Designing a minibinder against a Sphingomonas PqqD family protein

A cysteine sits on a beta strand in the binding site of this target, a PqqD family protein from Sphingomonas. Around it lie hydrophobic and aromatic side chains, short loops and several glutamates. The binder is a 79-residue, mostly helical miniprotein with a short strand of its own.

Target sequence: MTAAVPPSIDDQTVIARNSGMIDAEIGGELVGLHLESGNCYGFNPTATRIWALIEQPTSFGDLCTALTAAFEVDDVTCRQDVALLINELNREGLITLNPA

Starting binder sequence: MLREFEKFLKKILRKKSEREGWGPVKLTYEEIIEEVAKEFGVSEEEVENYLKERSDYKNDPREFFIVLFEFFKELMKKQ

Co-folded model of the target and the binder:
Amino acid sequence: MTAAVPPSIDDQTVIARNSGMIDAEIGGELVGLHLESGNCYGFNPTATRIWALIEQPTSFGDLCTALTAAFEVDDVTCRQDVALLINELNREGLITLNPA
Amino acid sequence: MLREFEKFLKKILRKKSEREGWGPVKLTYEEIIEEVAKEFGVSEEEVENYLKERSDYKNDPREFFIVLFEFFKELMKKQ
């Protein structure tokens, strides 16, 4: 079964960074070192912006609103892509997801 | 030299992630060791030995990156 559907993410889900990432931005893209695992992560410009927007705990709805406004992107597509990224960050242990 | 190390890591990450969407691209320290070895024409064992002689890197990722960066600088000077 590869359809590991993450917990439902709704507009009230709060996204927060876990501690332990040291990062440097090069050309609008982040390179992060996750101290607990020793893994190195690369974020493209969009993922870098999302990482910045969750410097403080931020709801999924607020995050998507900010991104749709900033990038002038279709809301449905934005929400799908953000949800995929958030689920990947959660799977890697880089964030937490908390219900409202 | 720190900027050159960061560019090296970014190059590897981009190579691995060609057109991945918004998801983060991950490199383990084993993969990083492999890429350093390939880039500079040394064996992975040589990279690992350098790390082991100077750190307990498997138990302290900060030591991993500090010591790897020192080795990276030495290898850059030999080119």

In the starting model, the binder's strand pairs with the target's backbone at that cysteine, C40, and at G42. The binder's first helix lies across target I26 and V31, and its fourth helix meets target L33 and L35. All structures and binding effects described here come from computation, and none has been measured. Each candidate is made from the working design, the best one so far, and compared with it.

1. What happens when G23R, in the loop before the binder's strand, is paired with R62Y in the fourth helix? Prediction: the candidate ranks lower. In the working design, G23 only grazes target L85 and E88, while R62 rests against target L35. The mutant cannot be placed reliably on the target, so there are no new contacts to interpret, and either mutation could be responsible.

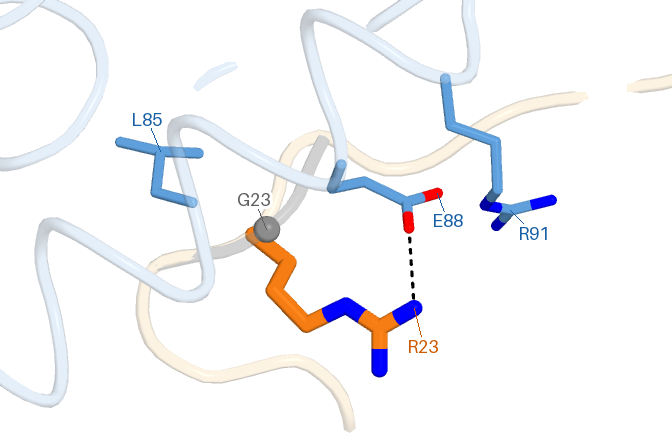
G23R beside target L85, E88 and R91, with the old residue in gray, the new one in orange and the target's residues in blue. These views use one predicted model apiece and draw its polar contacts as dashes; the discussion ignores those that don't recur across predictions.

2. How does K26Q, in the binder's strand, fare? Prediction: it is expected to diminish binding. K26 lies along target N39 and Y41 and forms a salt bridge with E92. Glutamine is shorter and uncharged, so losing that bridge is a plausible cause, although the mutant's position is too uncertain to confirm it.

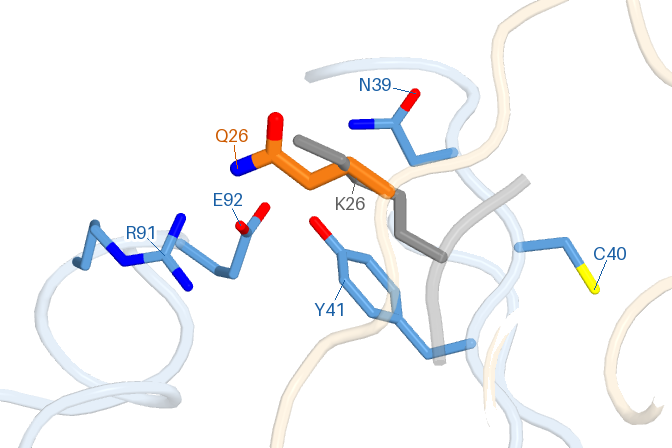
K26Q, overlaid on the earlier design's pose, with target N39, Y41 and E92.

3. What does F65I do in the fourth helix? Prediction: computed affinity is lower. F65 leans on target L33. Isoleucine is also hydrophobic, but it branches near the backbone and may lack the ring's reach. That remains an inference, since this candidate yields no dependable model of the complex.

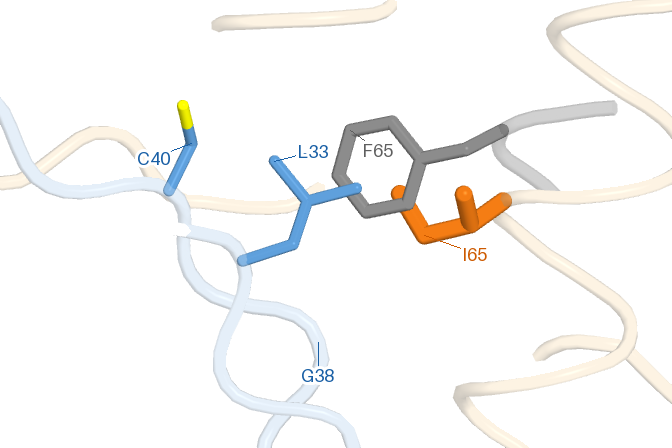
F65I with target L33, G38 and C40.

4. Back in the loop, what is the effect of G23P? Prediction: it ranks higher and becomes the working design. Where glycine merely brushes target L85 and E88, proline settles against L85. Elsewhere, binder E6, L13 and F65 gain contacts with target A24, C40 and L35, respectively, while binder W22 leaves target T46, I50 and D81. Proline offers a nonpolar ring and restricts the backbone, and both may help seat this loop.

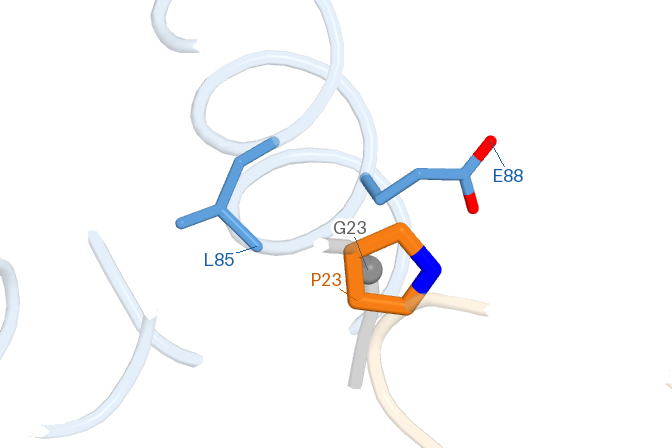
G23P with target L85 and E88.

5. How does the binder's strand respond to V25W? Prediction: the mutation is expected to be severely damaging. V25 makes a backbone hydrogen bond with target G42, and with tryptophan no trustworthy binding arrangement emerges. The double ring may be hard to fit beside the paired strands in this design, but the contacts do not establish a cause.

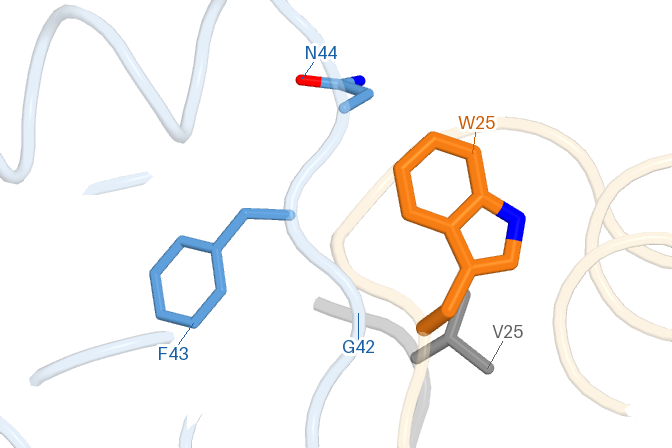
V25W with target G42, F43 and N44.

6. What about L27E, two positions along the strand? Prediction: this candidate ranks far lower. L27 pairs its backbone with that of target C40, whereas the mutant's placement is unresolved. A carboxylate is costly to remove from water, which may make it a poor neighbor for the fairly nonpolar cysteine.

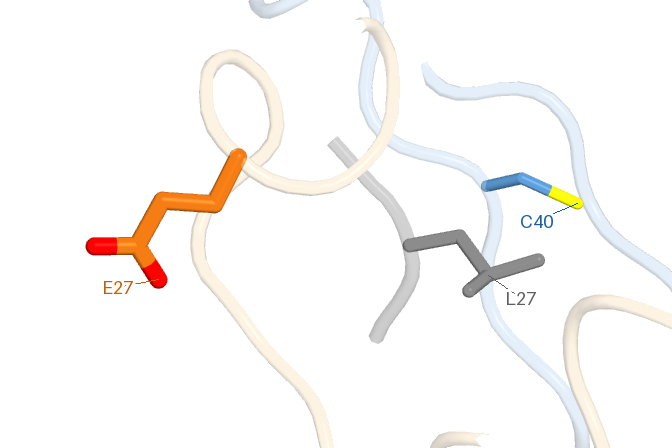
L27E, overlaid on the earlier design's pose, with target C40.

7. What comes of combining W22K in the loop with Y29Q in the second helix? Prediction: modelled affinity is much higher, and both mutations are carried forward. W22, which by now lies against target F43 and N44, gives way to a lysine with no lasting target contact. Q29 sits against target G38, which tyrosine only skims. Binder F65 gains target N39, while binder L9 and P61 lose target V31 and G38, respectively. These modest shifts do not readily explain so large a gain, and neither mutation can be credited alone.

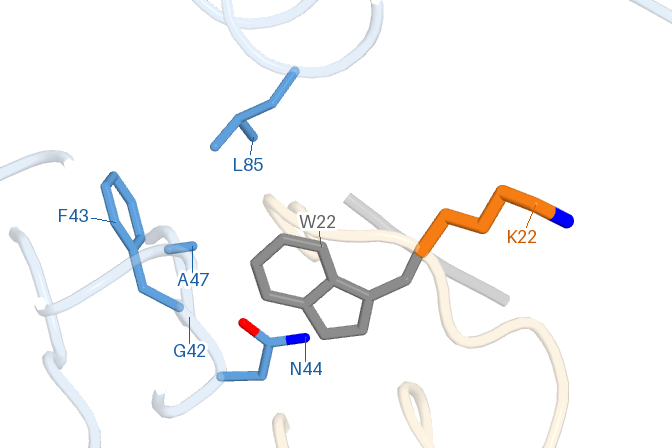
W22K with target F43, N44, A47 and L85.

8. How do E6R in the first helix and F65L in the fourth perform together? Prediction: the pair is expected to impair binding. E6 hardly reaches target A24 and I26, whereas R6 meets A24 and V31 and hydrogen bonds to the backbone of I22. L65 keeps target L33 and G38 but trades N39 for L35. Binder I32 replaces L13 against target C40, and binder Q29 loses target G38. Removing the aromatic ring may be the cost, as F65I suggests, but the two effects cannot be separated.

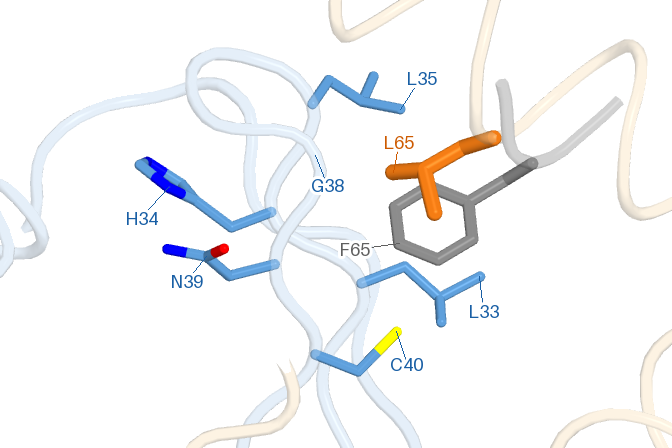
F65L with target L33, L35, G38 and N39.

9. Where does F65V, alone in the fourth helix, land? Prediction: it ranks far below the working design. Phenylalanine spans target L33, G38 and N39, but valine reaches only L35. New contacts from binder L9 to target L33 and binder R62 to target L35 apparently do not compensate. Together with the isoleucine and leucine candidates, this suggests that the patch suits a broad, flat ring.

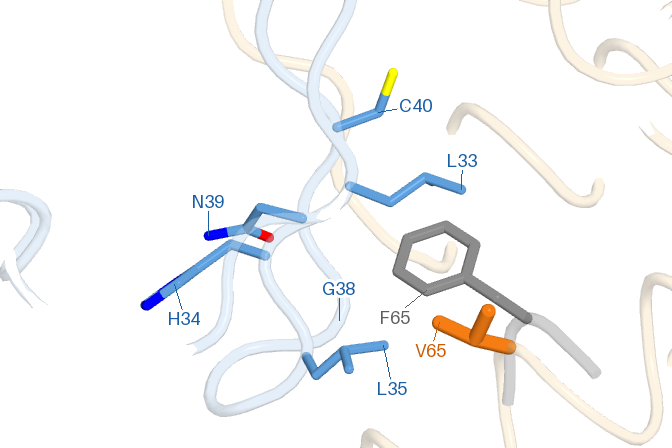
F65V with target L33, L35, G38 and N39.

10. What does L13F do in the first helix? Prediction: computed affinity is much lower. Both side chains touch target V31, C40, Y41 and G42, but their neighbors shift. Binder L9 loses target C40, and binder K10 loses both target V31 and its hydrogen bond to the backbone of I26. Although binder P61 and R62 gain contacts, the bulkier ring may nudge the first helix out of its seat.

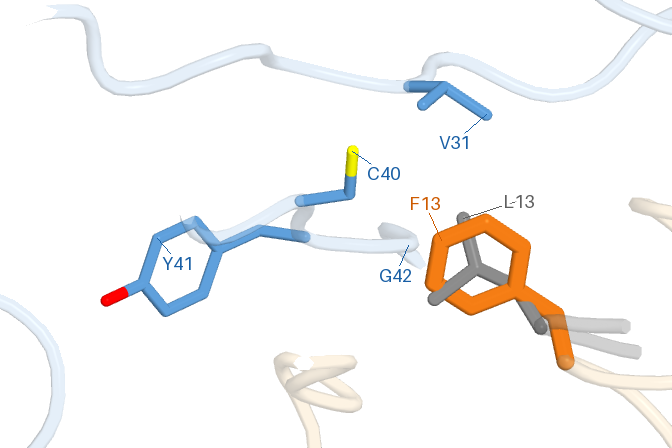
L13F with target V31, C40, Y41 and G42.

11. How does P24D, just before the binder's strand, turn out? Prediction: it is expected to diminish binding sharply. Proline nestles among target Y41, F43 and L89. Aspartate touches F43 and L85 and brings its negative charge close to target E88. Binder P23 gains a backbone hydrogen bond with target N44 but loses A47, and binder F65 loses target N39. Charge repulsion and poorer hydrophobic packing are the likely costs.

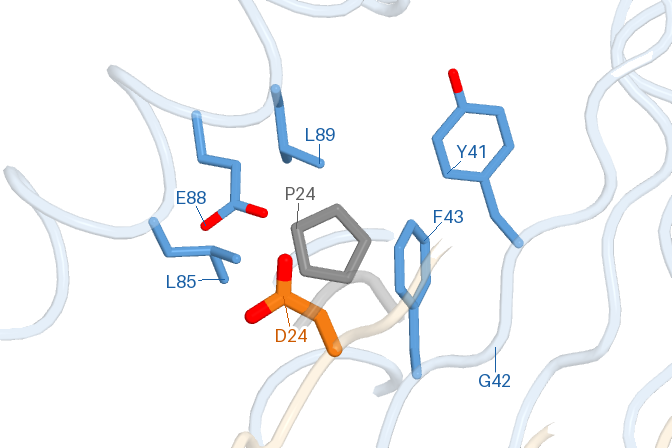
P24D with target Y41, F43, L85, E88 and L89.

12. What follows from L27Q in the strand? Prediction: the candidate ranks far lower. The backbone hydrogen bond with target C40 survives, while binder P61 gains target L35 and G38 and binder F65 loses target N39. Since neutral glutamine fares badly just as glutamate does, charge alone is an unlikely explanation. The position seems to need a nonpolar side chain.

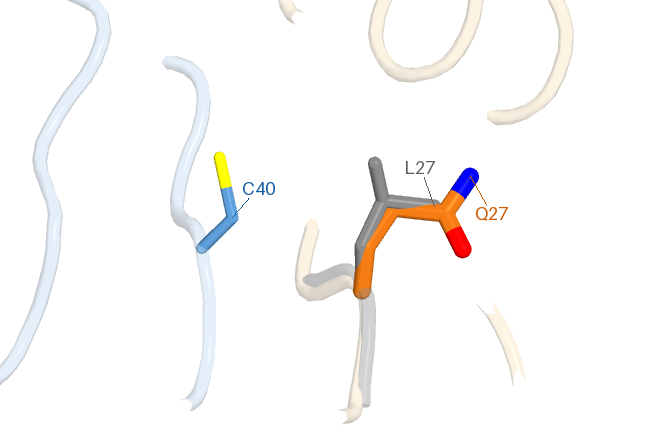
L27Q with target C40.

13. What is the effect of F64T in the fourth helix? Prediction: it is tolerated in the model, ranking about the same, and the working design stays. F64 touches target G38, whereas threonine has no consistent partner on the target. Binder R62 picks up target L35 as binder F65 lets go of target N39. Unlike its neighbor, this ring appears dispensable.

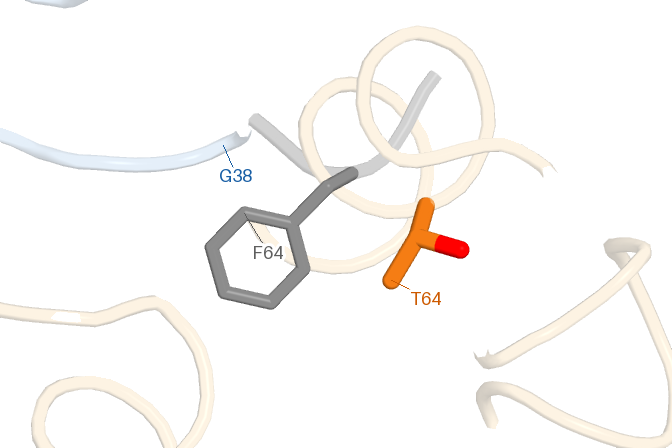
F64T with target G38.

14. How does E6F fare in the first helix? Prediction: it is expected to boost binding, and it joins the working design. Glutamate makes only glancing contact with target A24 and I26. Phenylalanine spreads across target I22, D23, A24, I26, V31 and L33, and binder R3 and K7 now also meet target I26. This largely hydrophobic face of the target's strands probably favors a ring that shields it from water over a charged group.

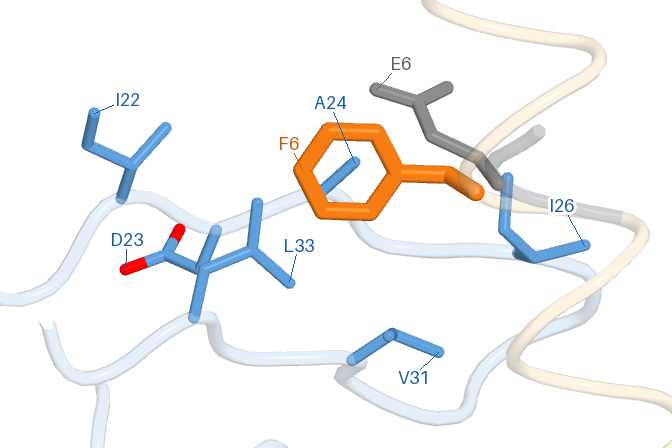
E6F with target I22, D23, A24, I26, V31 and L33.

15. What does P61S change in the fourth helix? Prediction: computed affinity is essentially unchanged, and proline stays. P61 rests against target E36 and S37. Serine keeps S37 and hydrogen bonds to the backbone of target E36, S37 and G38, while binder F65 trades target N39 for L35. Such bonds may simply replace those made with water, bringing little net gain.

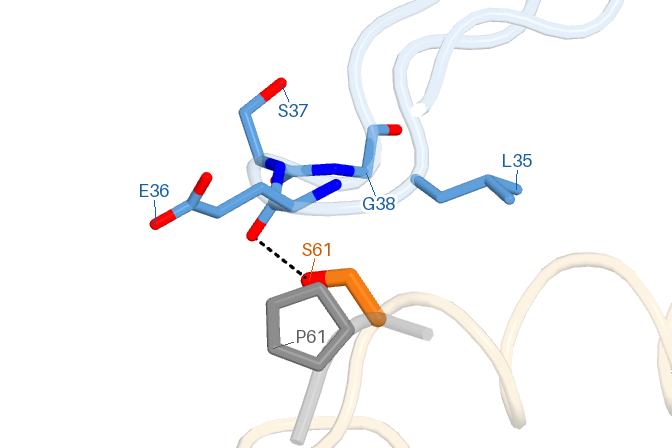
P61S with target L35, E36, S37 and G38.

16. What happens with L13I in the first helix plus L27H in the strand? Prediction: the pair is expected to impair binding greatly. I13 keeps target V31, C40 and G42 but loses Y41. H27 retains the backbone bond to target C40 without leucine's packing against it. Binder R62 also loses its backbone bond to target L35, and the contacts of binder L9 and F65 shift. The result fits a preference for leucine at both positions, though it does not show which mutation matters more.

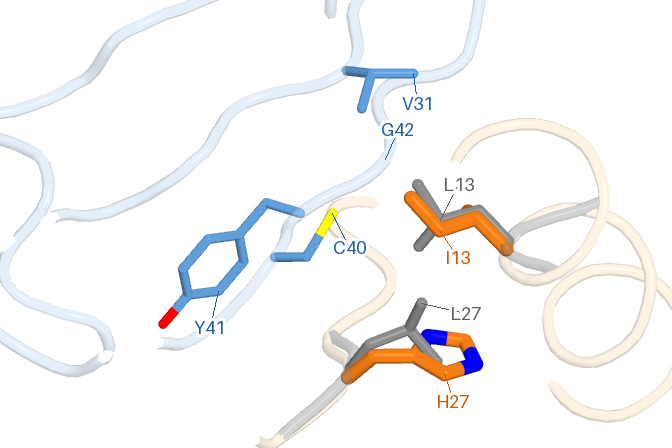
L13I and L27H with target V31, C40, Y41 and G42.

17. How does V25Y, in the strand, compare? Prediction: it ranks about level and is not adopted. Tyrosine preserves the backbone bond with target G42 and also lies against that residue, while binder R3 loses target I26. Large aromatics are therefore not all excluded here. The tryptophan result may reflect that ring's particular shape or the earlier design in which it appears.

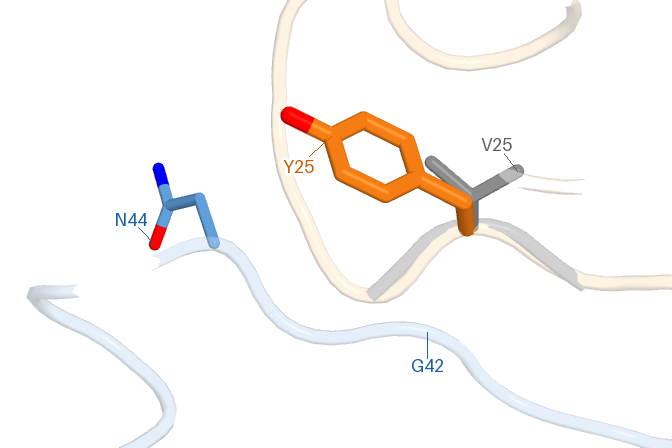
V25Y with target G42 and N44.

18. What does K10R do in the first helix? Prediction: modelled affinity holds steady, and lysine is kept. Both residues lie across target I26 and V31 and hydrogen bond to the backbone of I26. Each has a long hydrocarbon stem ending in a hydrogen bond donor, which probably makes them interchangeable here.

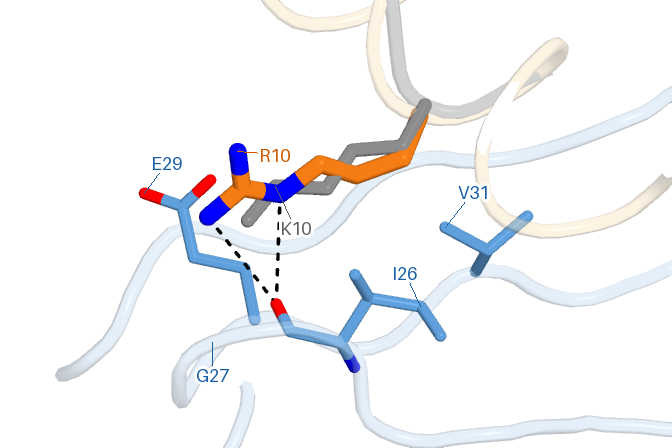
K10R with target I26, G27, E29 and V31.

The best design overall is candidate 14, which carries E6F, W22K, G23P and Y29Q. It ranks far higher than the start, and its interface is predicted with confidence.

Final binder sequence: MLREFFKFLKKILRKKSEREGKPPVKLTQEEIIEEVAKEFGVSEEEVENYLKERSDYKNDPREFFIVLFEFFKELMKKQ

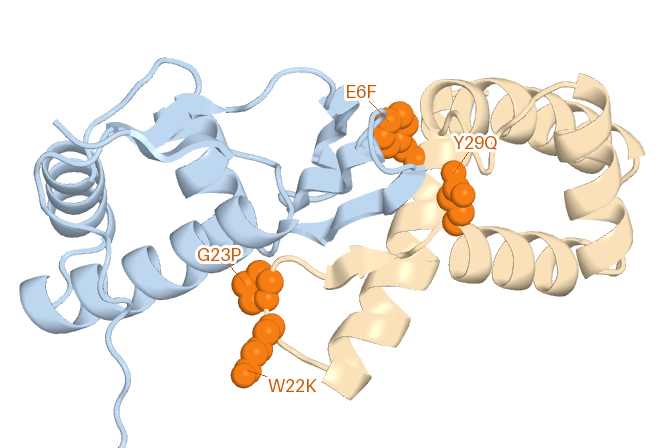
The whole final complex, with the target in pale blue, the binder in pale orange and the side chains that differ from the start as orange spheres.

Against this target, the predictions favor a paired strand surrounded by well-fitted hydrophobic side chains. Binder positions 25 and 27 supply the backbone bonds to target G42 and C40, with leucine preferred at 27 and at nearby 13. Phenylalanine is favored at binder position 6, over target A24, I26 and V31, and at 65, against target L33, G38 and N39. Prolines at binder positions 23 and 24 suit the patch formed by target F43, L85 and L89, while binder K22 and Q29 are supported only as a pair.

Among polar contacts, the predictions favor a lysine at binder position 26 facing target E92, and lysine or arginine at 10 reaching the backbone of target I26. Binder positions 61 and 64 allow some freedom, and 25 accepts tyrosine. The binder changes they argue against are polar or charged residues at 27, aspartate at 24 near target E88, smaller aliphatic side chains at 65, phenylalanine at 13 and tryptophan at 25.